# Nanobody changes against a Ligilactobacillus salivarius RelE/StbE toxin

The target is the addiction module toxin, RelE/StbE family, from Ligilactobacillus salivarius.

Target sequence: MEEYKVIIGREYIQDYEDLELYLANSSMYESNRKKILDLIDRDLDRLKTSPYIGARLDSRISIPNDYRYLVSGDYLQFYKISNNVVKVYRLVYAKSDYLTTLRL

Starting nanobody, numbered sequentially along the chain: EVQLVESGGGLVQPGGSLRLSCAASGFIDKLSDIGWFRQAPGQEREFVAWIAWFKGNTYYSDSAKGRFTISRDNAKNTVYLQMNSLKPEDTGVYFCAKDDEGDGEPESFDSWGQGTQVTVSS

Modelled complex:
């Protein structure tokens, strides 16, 4: 089974921490906040062995790019594949202006 | 400035086990991503294992898979390499190194420890 080195970018880490804070300040029950983060974590972990499961962003927009993304509930996790390395760039709300976030 | 110090090397028989430690010190209380490398005399450094700060993602060389386990204890600023089923070919100086760069290039490691000797012989 082929394995990939999954590198988490600093902007993704900041996105993740921002989401944790947002959820902690919401009226949502703790169990529901945990389910959101657990789904994101589970989907991220799959990139180690199955990085091609994410959809290609260039199939949805006309701007050339190399992004792929995972759909984790209401959130998108953007990443790229190069050789045996997966670099994870951003974690965003699906209805956000994520093209600006990705600088596209 | 982060300083890395390896320890836990020694002489062990084939099939034995060792646990290496990489202790970080400096002004930052968290380790960045940490890689273990090894070098036999007359050879280039060889990648062994890597662990991310974020969520503890790991990556292993083919020679390490199934035998070695990398882990980290953020409270102690220490990364461990548990080496089981050791073979003579595992002999070498083991270095830990910090990876600040997130682009996946092997040259991204910028801080290195002094190394600890591991010798596997009968």
């Amino acid at each position: 089974m082929e394995e990939y080195k999954v590198i988490i970018g600093r902007e993704y880490i900041q996105d993740y921490e921002d989401l944790e804070l947002y959820l902690a300040n919401s009226s949502m029950y703790e169990s529901n906040r945990k389910k959101i983060l657990d789904l994101i974590d589970r989907d991220l972990d799959r990139l180690k062995t199955s990085p091609y499961i994410g959809a290609r962003l260039d199939s949805r927009i006309s701007i050339p790019n190399d992004y792929r993304y995972l759909v984790s509930g209401d959130y998108l996790q953007f990443y790229k594949i190069s050789n045996n390395v997966v670099k994870v760039y951003r974690l965003v709300y699906a209805k956000s202006d994520y093209l600006t976030t990705l600088r596209l | 400035e982060v300083q890395l110090v390896e320890s836990g090397g020694g002489l062990v028989q084939p099939g034995g086990s060792l646990r290496l430690s990489c202790a970080a010190s400096g002004f930052i209380d968290k380790l960045s991503d940490i890689g273990w490398f090894r070098q036999a005399p007359g050879q280039e450094r060889e990648f062994v294992a890597w662990i991310a700060w974020f969520k503890g993602n790991t990556y292993y060389s083919d020679s390490a898979k199934g035998r070695f386990t990398i882990s980290r204890d953020n409270a102690k600023n220490t990364v461990y390499l548990q080496m089981n089923s050791l073979k003579p070919e595992d002999t070498g100086v083991y270095f830990c190194a910090k990876d600040d760069e997130g682009d996946g290039e092997p040259e991204s490691f910028d801080s290195w420890g002094q190394g600890t000797q591991v010798t596997v012989s009968s």

Every structure and outcome here comes from computation rather than measurement.

## Y59P/G102Y

For Y59P/G102Y, the predicted binding verdict is strongly unfavorable relative to the starting design, which remains the running best. Binder Y59, in CDR2, originally rests against target Y4 and K5 and hydrogen bonds to target N84, while G102 in CDR3 makes a backbone hydrogen bond with target K87. The variant has no reliable pose. Proline removes the aromatic ring and tyrosine restricts a flexible glycine site, so either change could be responsible.

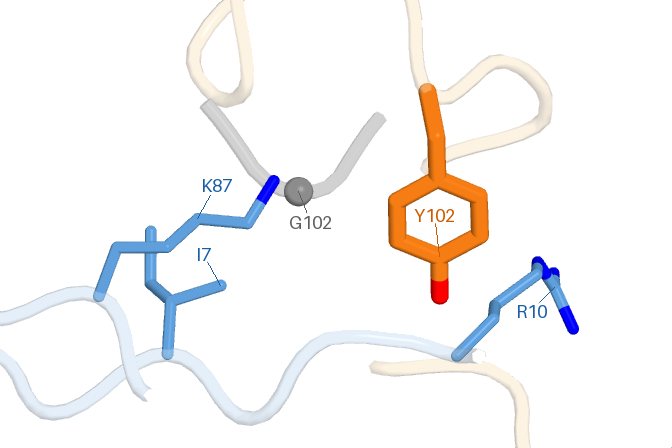
G102Y laid onto the earlier pose near target I7, R10 and K87, with the old residue gray, the new one orange and target residues blue. Only one of the repeated predictions is pictured each time, with dashes for its possible hydrogen bonds; some don't hold up in repeat predictions, and the text doesn't count them.

## S32A

With S32A, the complex is predicted to form far less readily, and the change is dropped. Binder S32, in CDR1, only grazes target R10, yet removing its hydroxyl leaves the nanobody without a dependable placement. So slight a contact does not explain the loss.

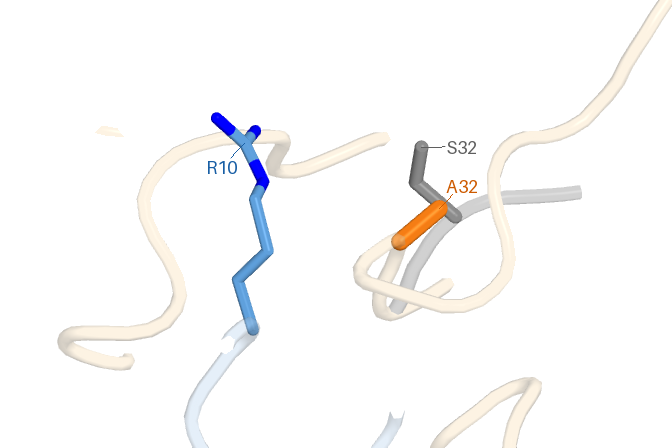
S32A beside target R10.

## Y59K

Predicted binding after Y59K is far worse than that of the running best. Lysine replaces the ring that lies against target Y4 and K5 and the hydroxyl that can reach target N84, and no convincing pose emerges. A positive charge beside target K5 may add to the cost.

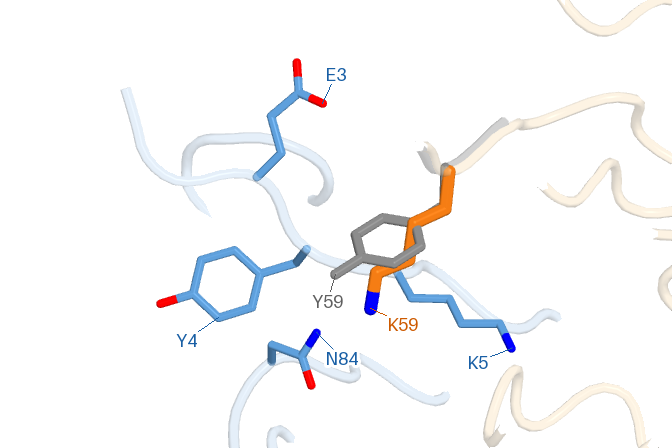
Y59K overlaid on the earlier pose, with target E3, Y4, K5 and N84.

## Y59N

Applied to this binder, Y59N is predicted to be highly detrimental to binding. Asparagine can form hydrogen bonds, but is probably too short to cover target Y4 and K5 or reach N84 as tyrosine does. The pose is uncertain with this neutral residue too, so charge repulsion cannot be the whole explanation at this position.

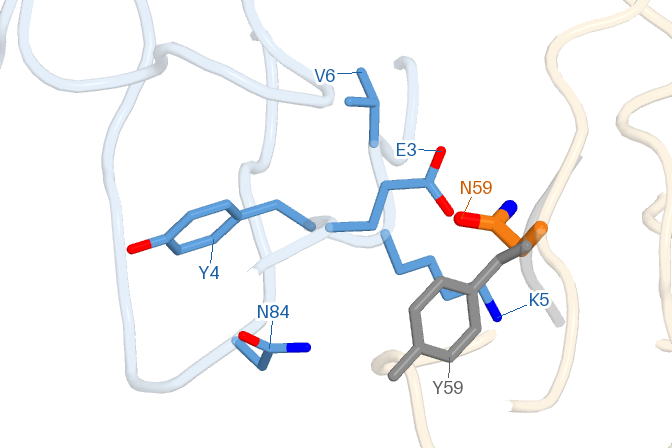
Y59N with target E3, Y4, K5, V6 and N84.

## F54L

F54L is a large loss for predicted binding. Binder F54, in CDR2, nestles among target I8 on a strand and Y12, I13 and Y16 on a helix. Leucine is also hydrophobic, but the variant cannot be placed with confidence, suggesting that this patch needs the size or flat face of the ring.

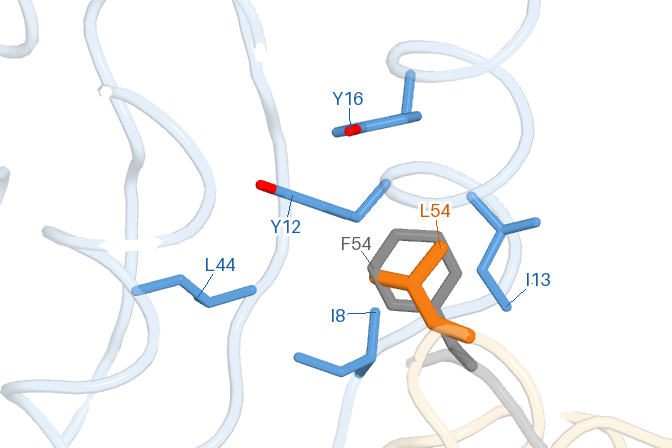
F54L among target I8, Y12, I13, Y16 and L44.

## K55R/E105D

If tested, K55R/E105D is expected to come out far behind the running best. Binder K55, in CDR2, lies against target Y16 and D41, hydrogen bonding to the first and forming a salt bridge with the second. Binder E105, in CDR3, has no stable target partner. Both changes preserve charge, yet the pose becomes unreliable. Arginine's broader tip may fit poorly, although an effect of E105D cannot be excluded.

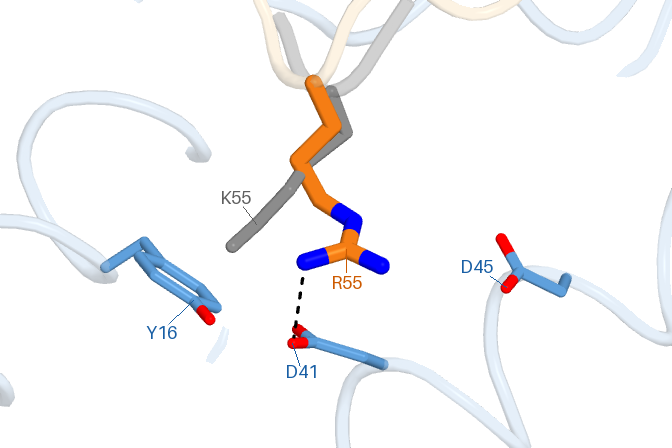
K55R near target Y16, D41 and D45.

## K55Y

For K55Y, the computed binding verdict is strongly unfavorable. Tyrosine offers packing surface and a hydroxyl, but cannot replace lysine's salt bridge to target D41. With no trustworthy pose to inspect, lost charge and added bulk beside target Y16 are both plausible causes.

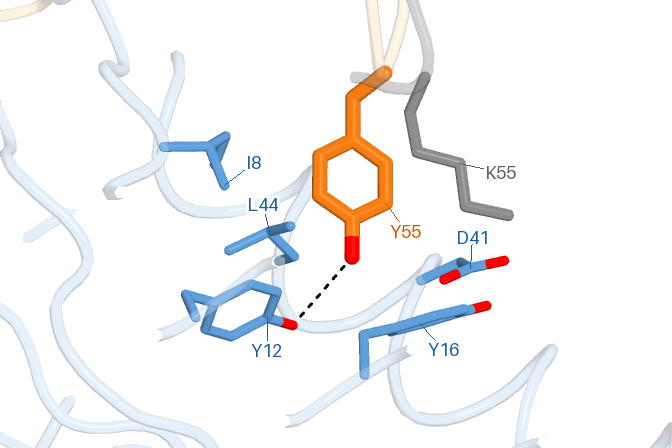
K55Y with target I8, Y12, Y16, D41 and L44.

## Y59G

If the binder undergoes Y59G, its complex is expected to form much less readily. Glycine leaves no side chain to meet target Y4, K5 or N84, and the nanobody has no well-defined placement. The missing tyrosine contacts are the likely cause, perhaps compounded by a looser backbone.

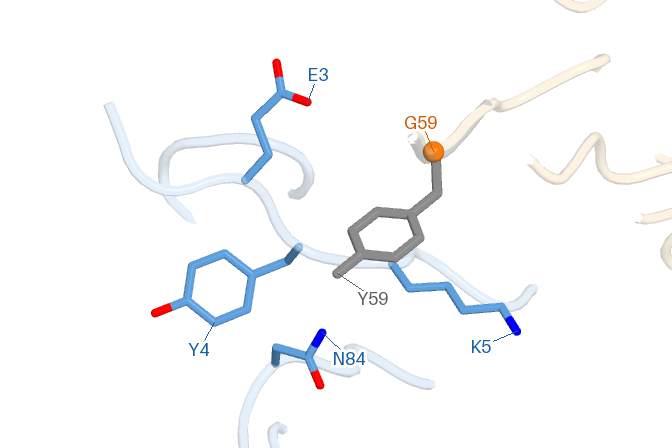
Y59G superimposed on the earlier pose, with target E3, Y4, K5 and N84.

## Y59R

Modelled binding after Y59R is much worse than that of the running best, still the starting design. Arginine is long and has a flat, hydrogen-bonding tip, but it yields no credible pose either. Those features apparently cannot stand in for a neutral aromatic ring against target Y4 and K5.

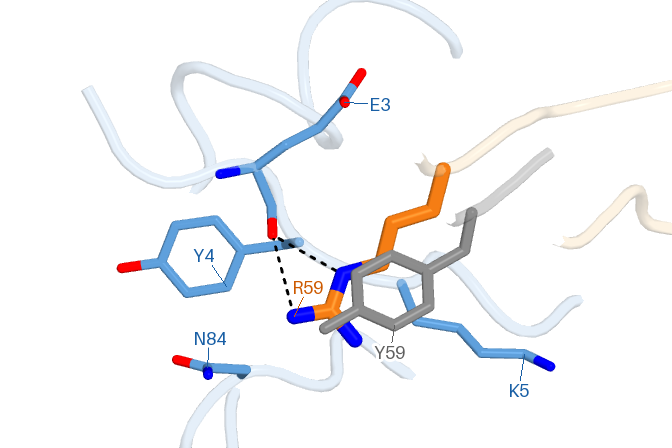
Y59R beside target E3, Y4, K5 and N84.

## S32A/P106E

S32A/P106E is predicted to benefit binding, and the variant becomes the running best. Binder A32 gives up serine's glancing contact with target R10, and position 106 in CDR3 has no persistent target contact before or after. Elsewhere, binder L31 gains packing against target R10 and binder G104 gains a backbone hydrogen bond with target K5, while binder W53 leaves target I13.

Since S32A alone fares badly, P106E makes the difference in this background, possibly by letting CDR3 rearrange once the rigid proline is gone. Whether P106E would help without S32A is unknown.

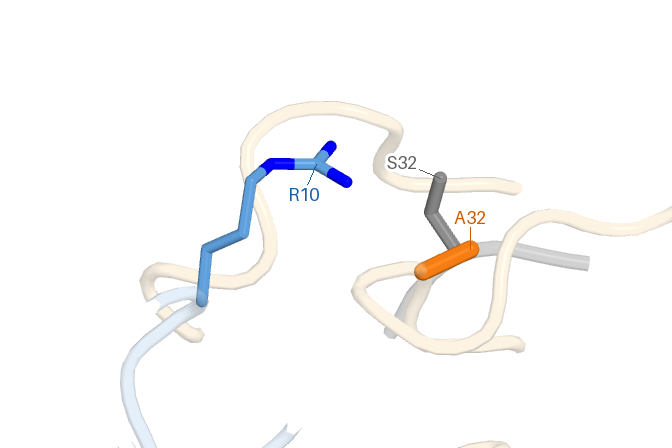
S32A, from S32A/P106E, with target R10.

## T58D

T58D is a gain for predicted binding and is carried forward. Binder T58, in CDR2, hydrogen bonds with target K48 through both backbone and side chain, whereas aspartate forms a salt bridge with it. Matching the lysine's charge plausibly explains the gain. New packing may also contribute, as binder L31 now meets target G9 and I13, and binder N57 meets target I8.

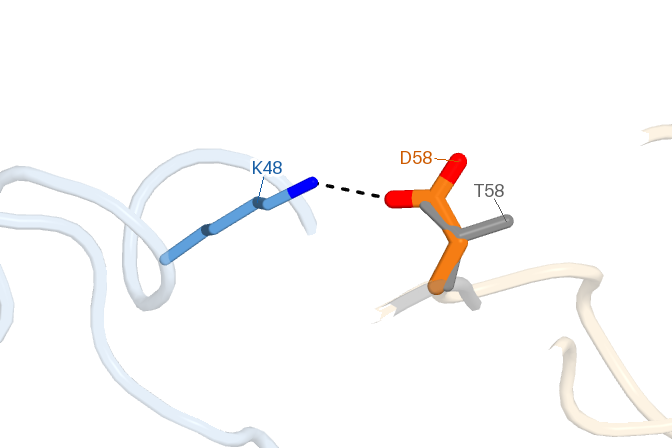
T58D next to target K48.

## K30Y

K30Y is expected to finish far behind the running best. Binder K30, in CDR1, lies along target I13 and E17 and forms a salt bridge with E17. Lysine suits this helix surface because it has a hydrocarbon stem and a charged tip. Tyrosine cannot supply that charge, which may be why the variant lacks a reliable pose.

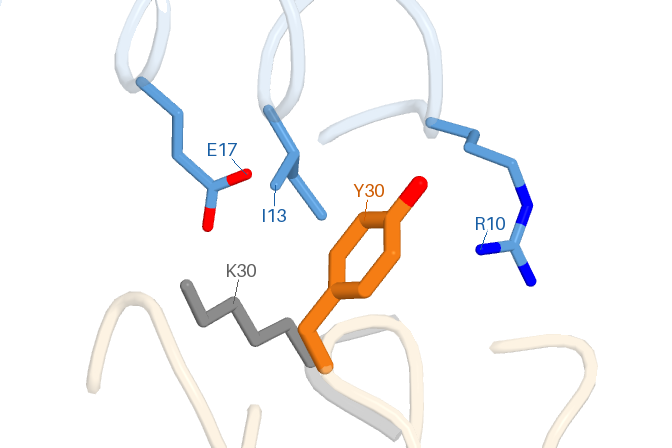
K30Y laid over the earlier pose, with target R10, I13 and E17.

## L31Y

For L31Y, the predicted binding verdict is unfavorable. Binder L31, in CDR1, sits against target G9, R10 and I13. Tyrosine keeps the R10 and I13 contacts, and both it and binder K30 gain hydrogen bonds to target Q14. However, the packing at target G9 disappears, as does the salt bridge from binder D29 to target R10. The new hydrogen bonds apparently do not repay what the larger ring disturbs.

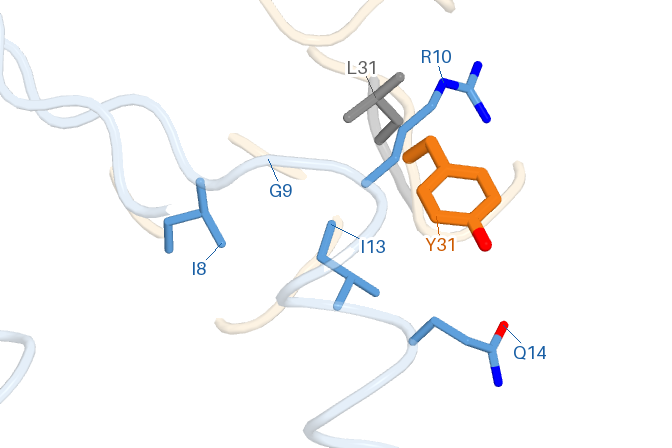
L31Y with target I8, G9, R10, I13 and Q14.

## Y59S/G102N

With Y59S/G102N, the complex is predicted to form far less readily. In the running best, binder Y59 still engages target Y4, K5 and N84, while binder G102 only brushes target I7. The variant's placement is uncertain. Loss of the tyrosine would fit the other results at position 59, but the effect of G102N cannot be separated out.

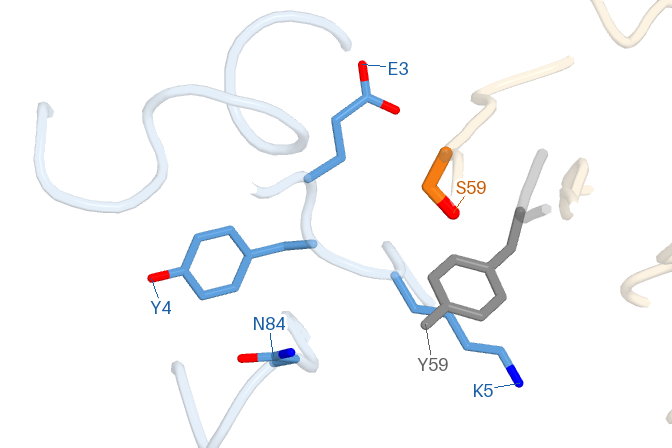
Y59S near target E3, Y4, K5 and N84.

## L31E

Computed binding after L31E is far worse than that of the running best. The pose shifts, and the glutamate forms a salt bridge with target K48 in place of leucine's packing against target G9, R10 and I13. Binder D29, N57 and G104 lose their respective contacts with target R10, I8 and K5. A charged group probably suits leucine's site poorly, and the new salt bridge does not appear to compensate.

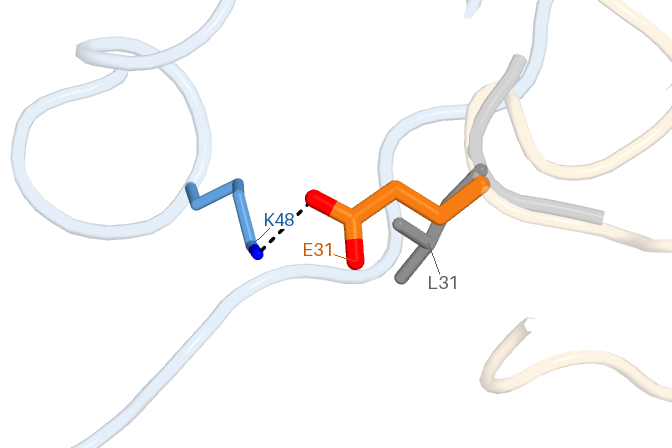
L31E and target K48, with the old binder laid onto the new pose.

## D33L

Applied to this binder, D33L is predicted to be highly beneficial, and it joins the running best. Binder D33, in CDR1, has no lasting target contact, and leucine only just reaches target I7. Binder N57 loses its packing against target I8, and binder G104 its backbone hydrogen bond with target K5. These contacts do not explain so large a gain. Removing a charge near hydrophobic target I7, or better packing within the nanobody, might account for it.

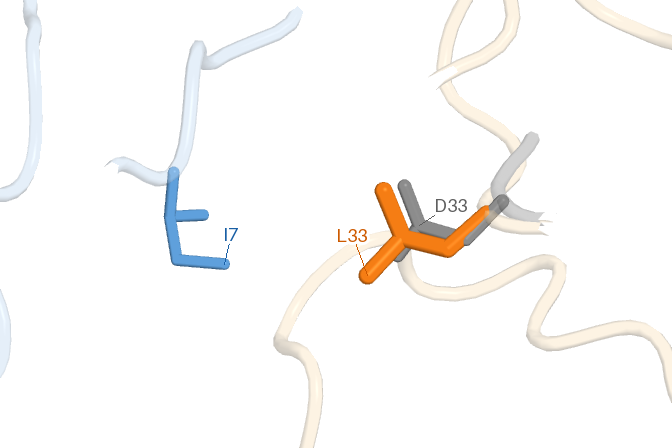
D33L beside target I7.

## L33W

L33W is a large loss for predicted binding, so leucine stays. Tryptophan turns a light touch on target I7 into packing against V6 and I7, and binder G104 regains its backbone hydrogen bond with target K5. Meanwhile, binder W50 comes away from target I7 and binder D58 loses a backbone hydrogen bond with target K48. The bulky ring seems to win its contacts by displacing more useful ones.

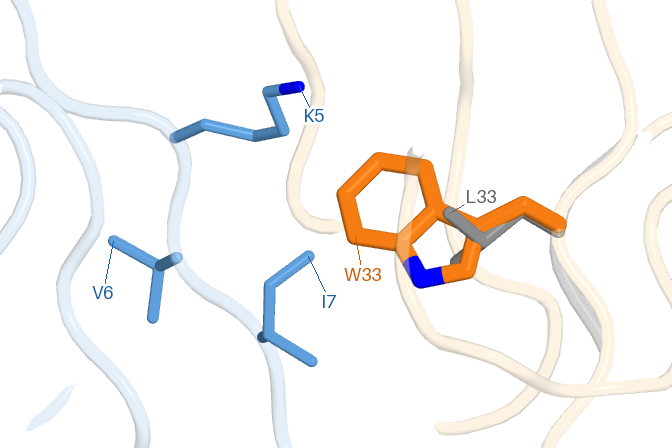
L33W with target K5, V6 and I7.

## S32A/D33L/T58D/P106E

The best design overall carries S32A/D33L/T58D/P106E. It is predicted to bind far better than the starting design, and its interface is modelled with confidence.

Final sequence: EVQLVESGGGLVQPGGSLRLSCAASGFIDKLALIGWFRQAPGQEREFVAWIAWFKGNDYYSDSAKGRFTISRDNAKNTVYLQMNSLKPEDTGVYFCAKDDEGDGEEESFDSWGQGTQVTVSS

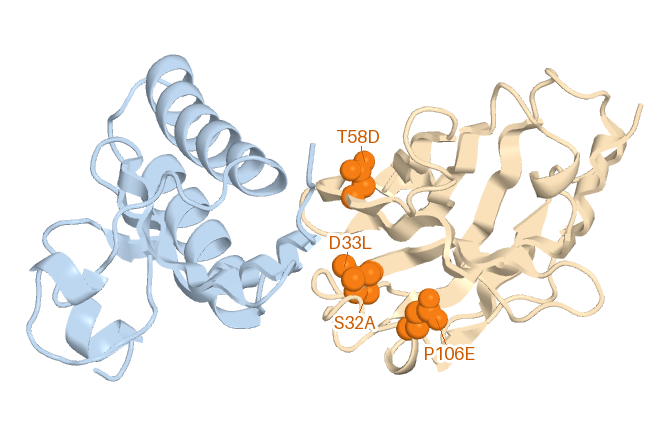
The whole final complex, with the target pale blue, the binder pale orange and the S32A/D33L/T58D/P106E side chains as orange spheres.

## What the predictions favor

The predictions favor aromatic packing and matched charges in CDR2. Binder F54 fills the patch formed by target I8, Y12, I13 and Y16, and binder Y59 covers target Y4 and K5 while hydrogen bonding to N84. Lysine at binder position 55 suits target Y16 and D41, and aspartate at 58 suits target K48. Binder W50 lies against target K5 and I7, and binder N57 hydrogen bonds to the backbone of target V6, though no variant probes either position.

In CDR1, the favored design pairs binder K30 with target E17 and the unvaried binder D29 with target R10. Leucine is the best residue tried at both 31 and 33, suggesting a preference for medium-sized hydrophobic side chains. Binder E106 appears to help indirectly, and A32 is supported only in its company.

The predictions argue against replacing binder Y59, shrinking F54 to leucine, or trading K30 or K55 for tyrosine. They also disfavor a negative charge at 31 or 33, and large rings at those positions, where new contacts come at the expense of existing ones.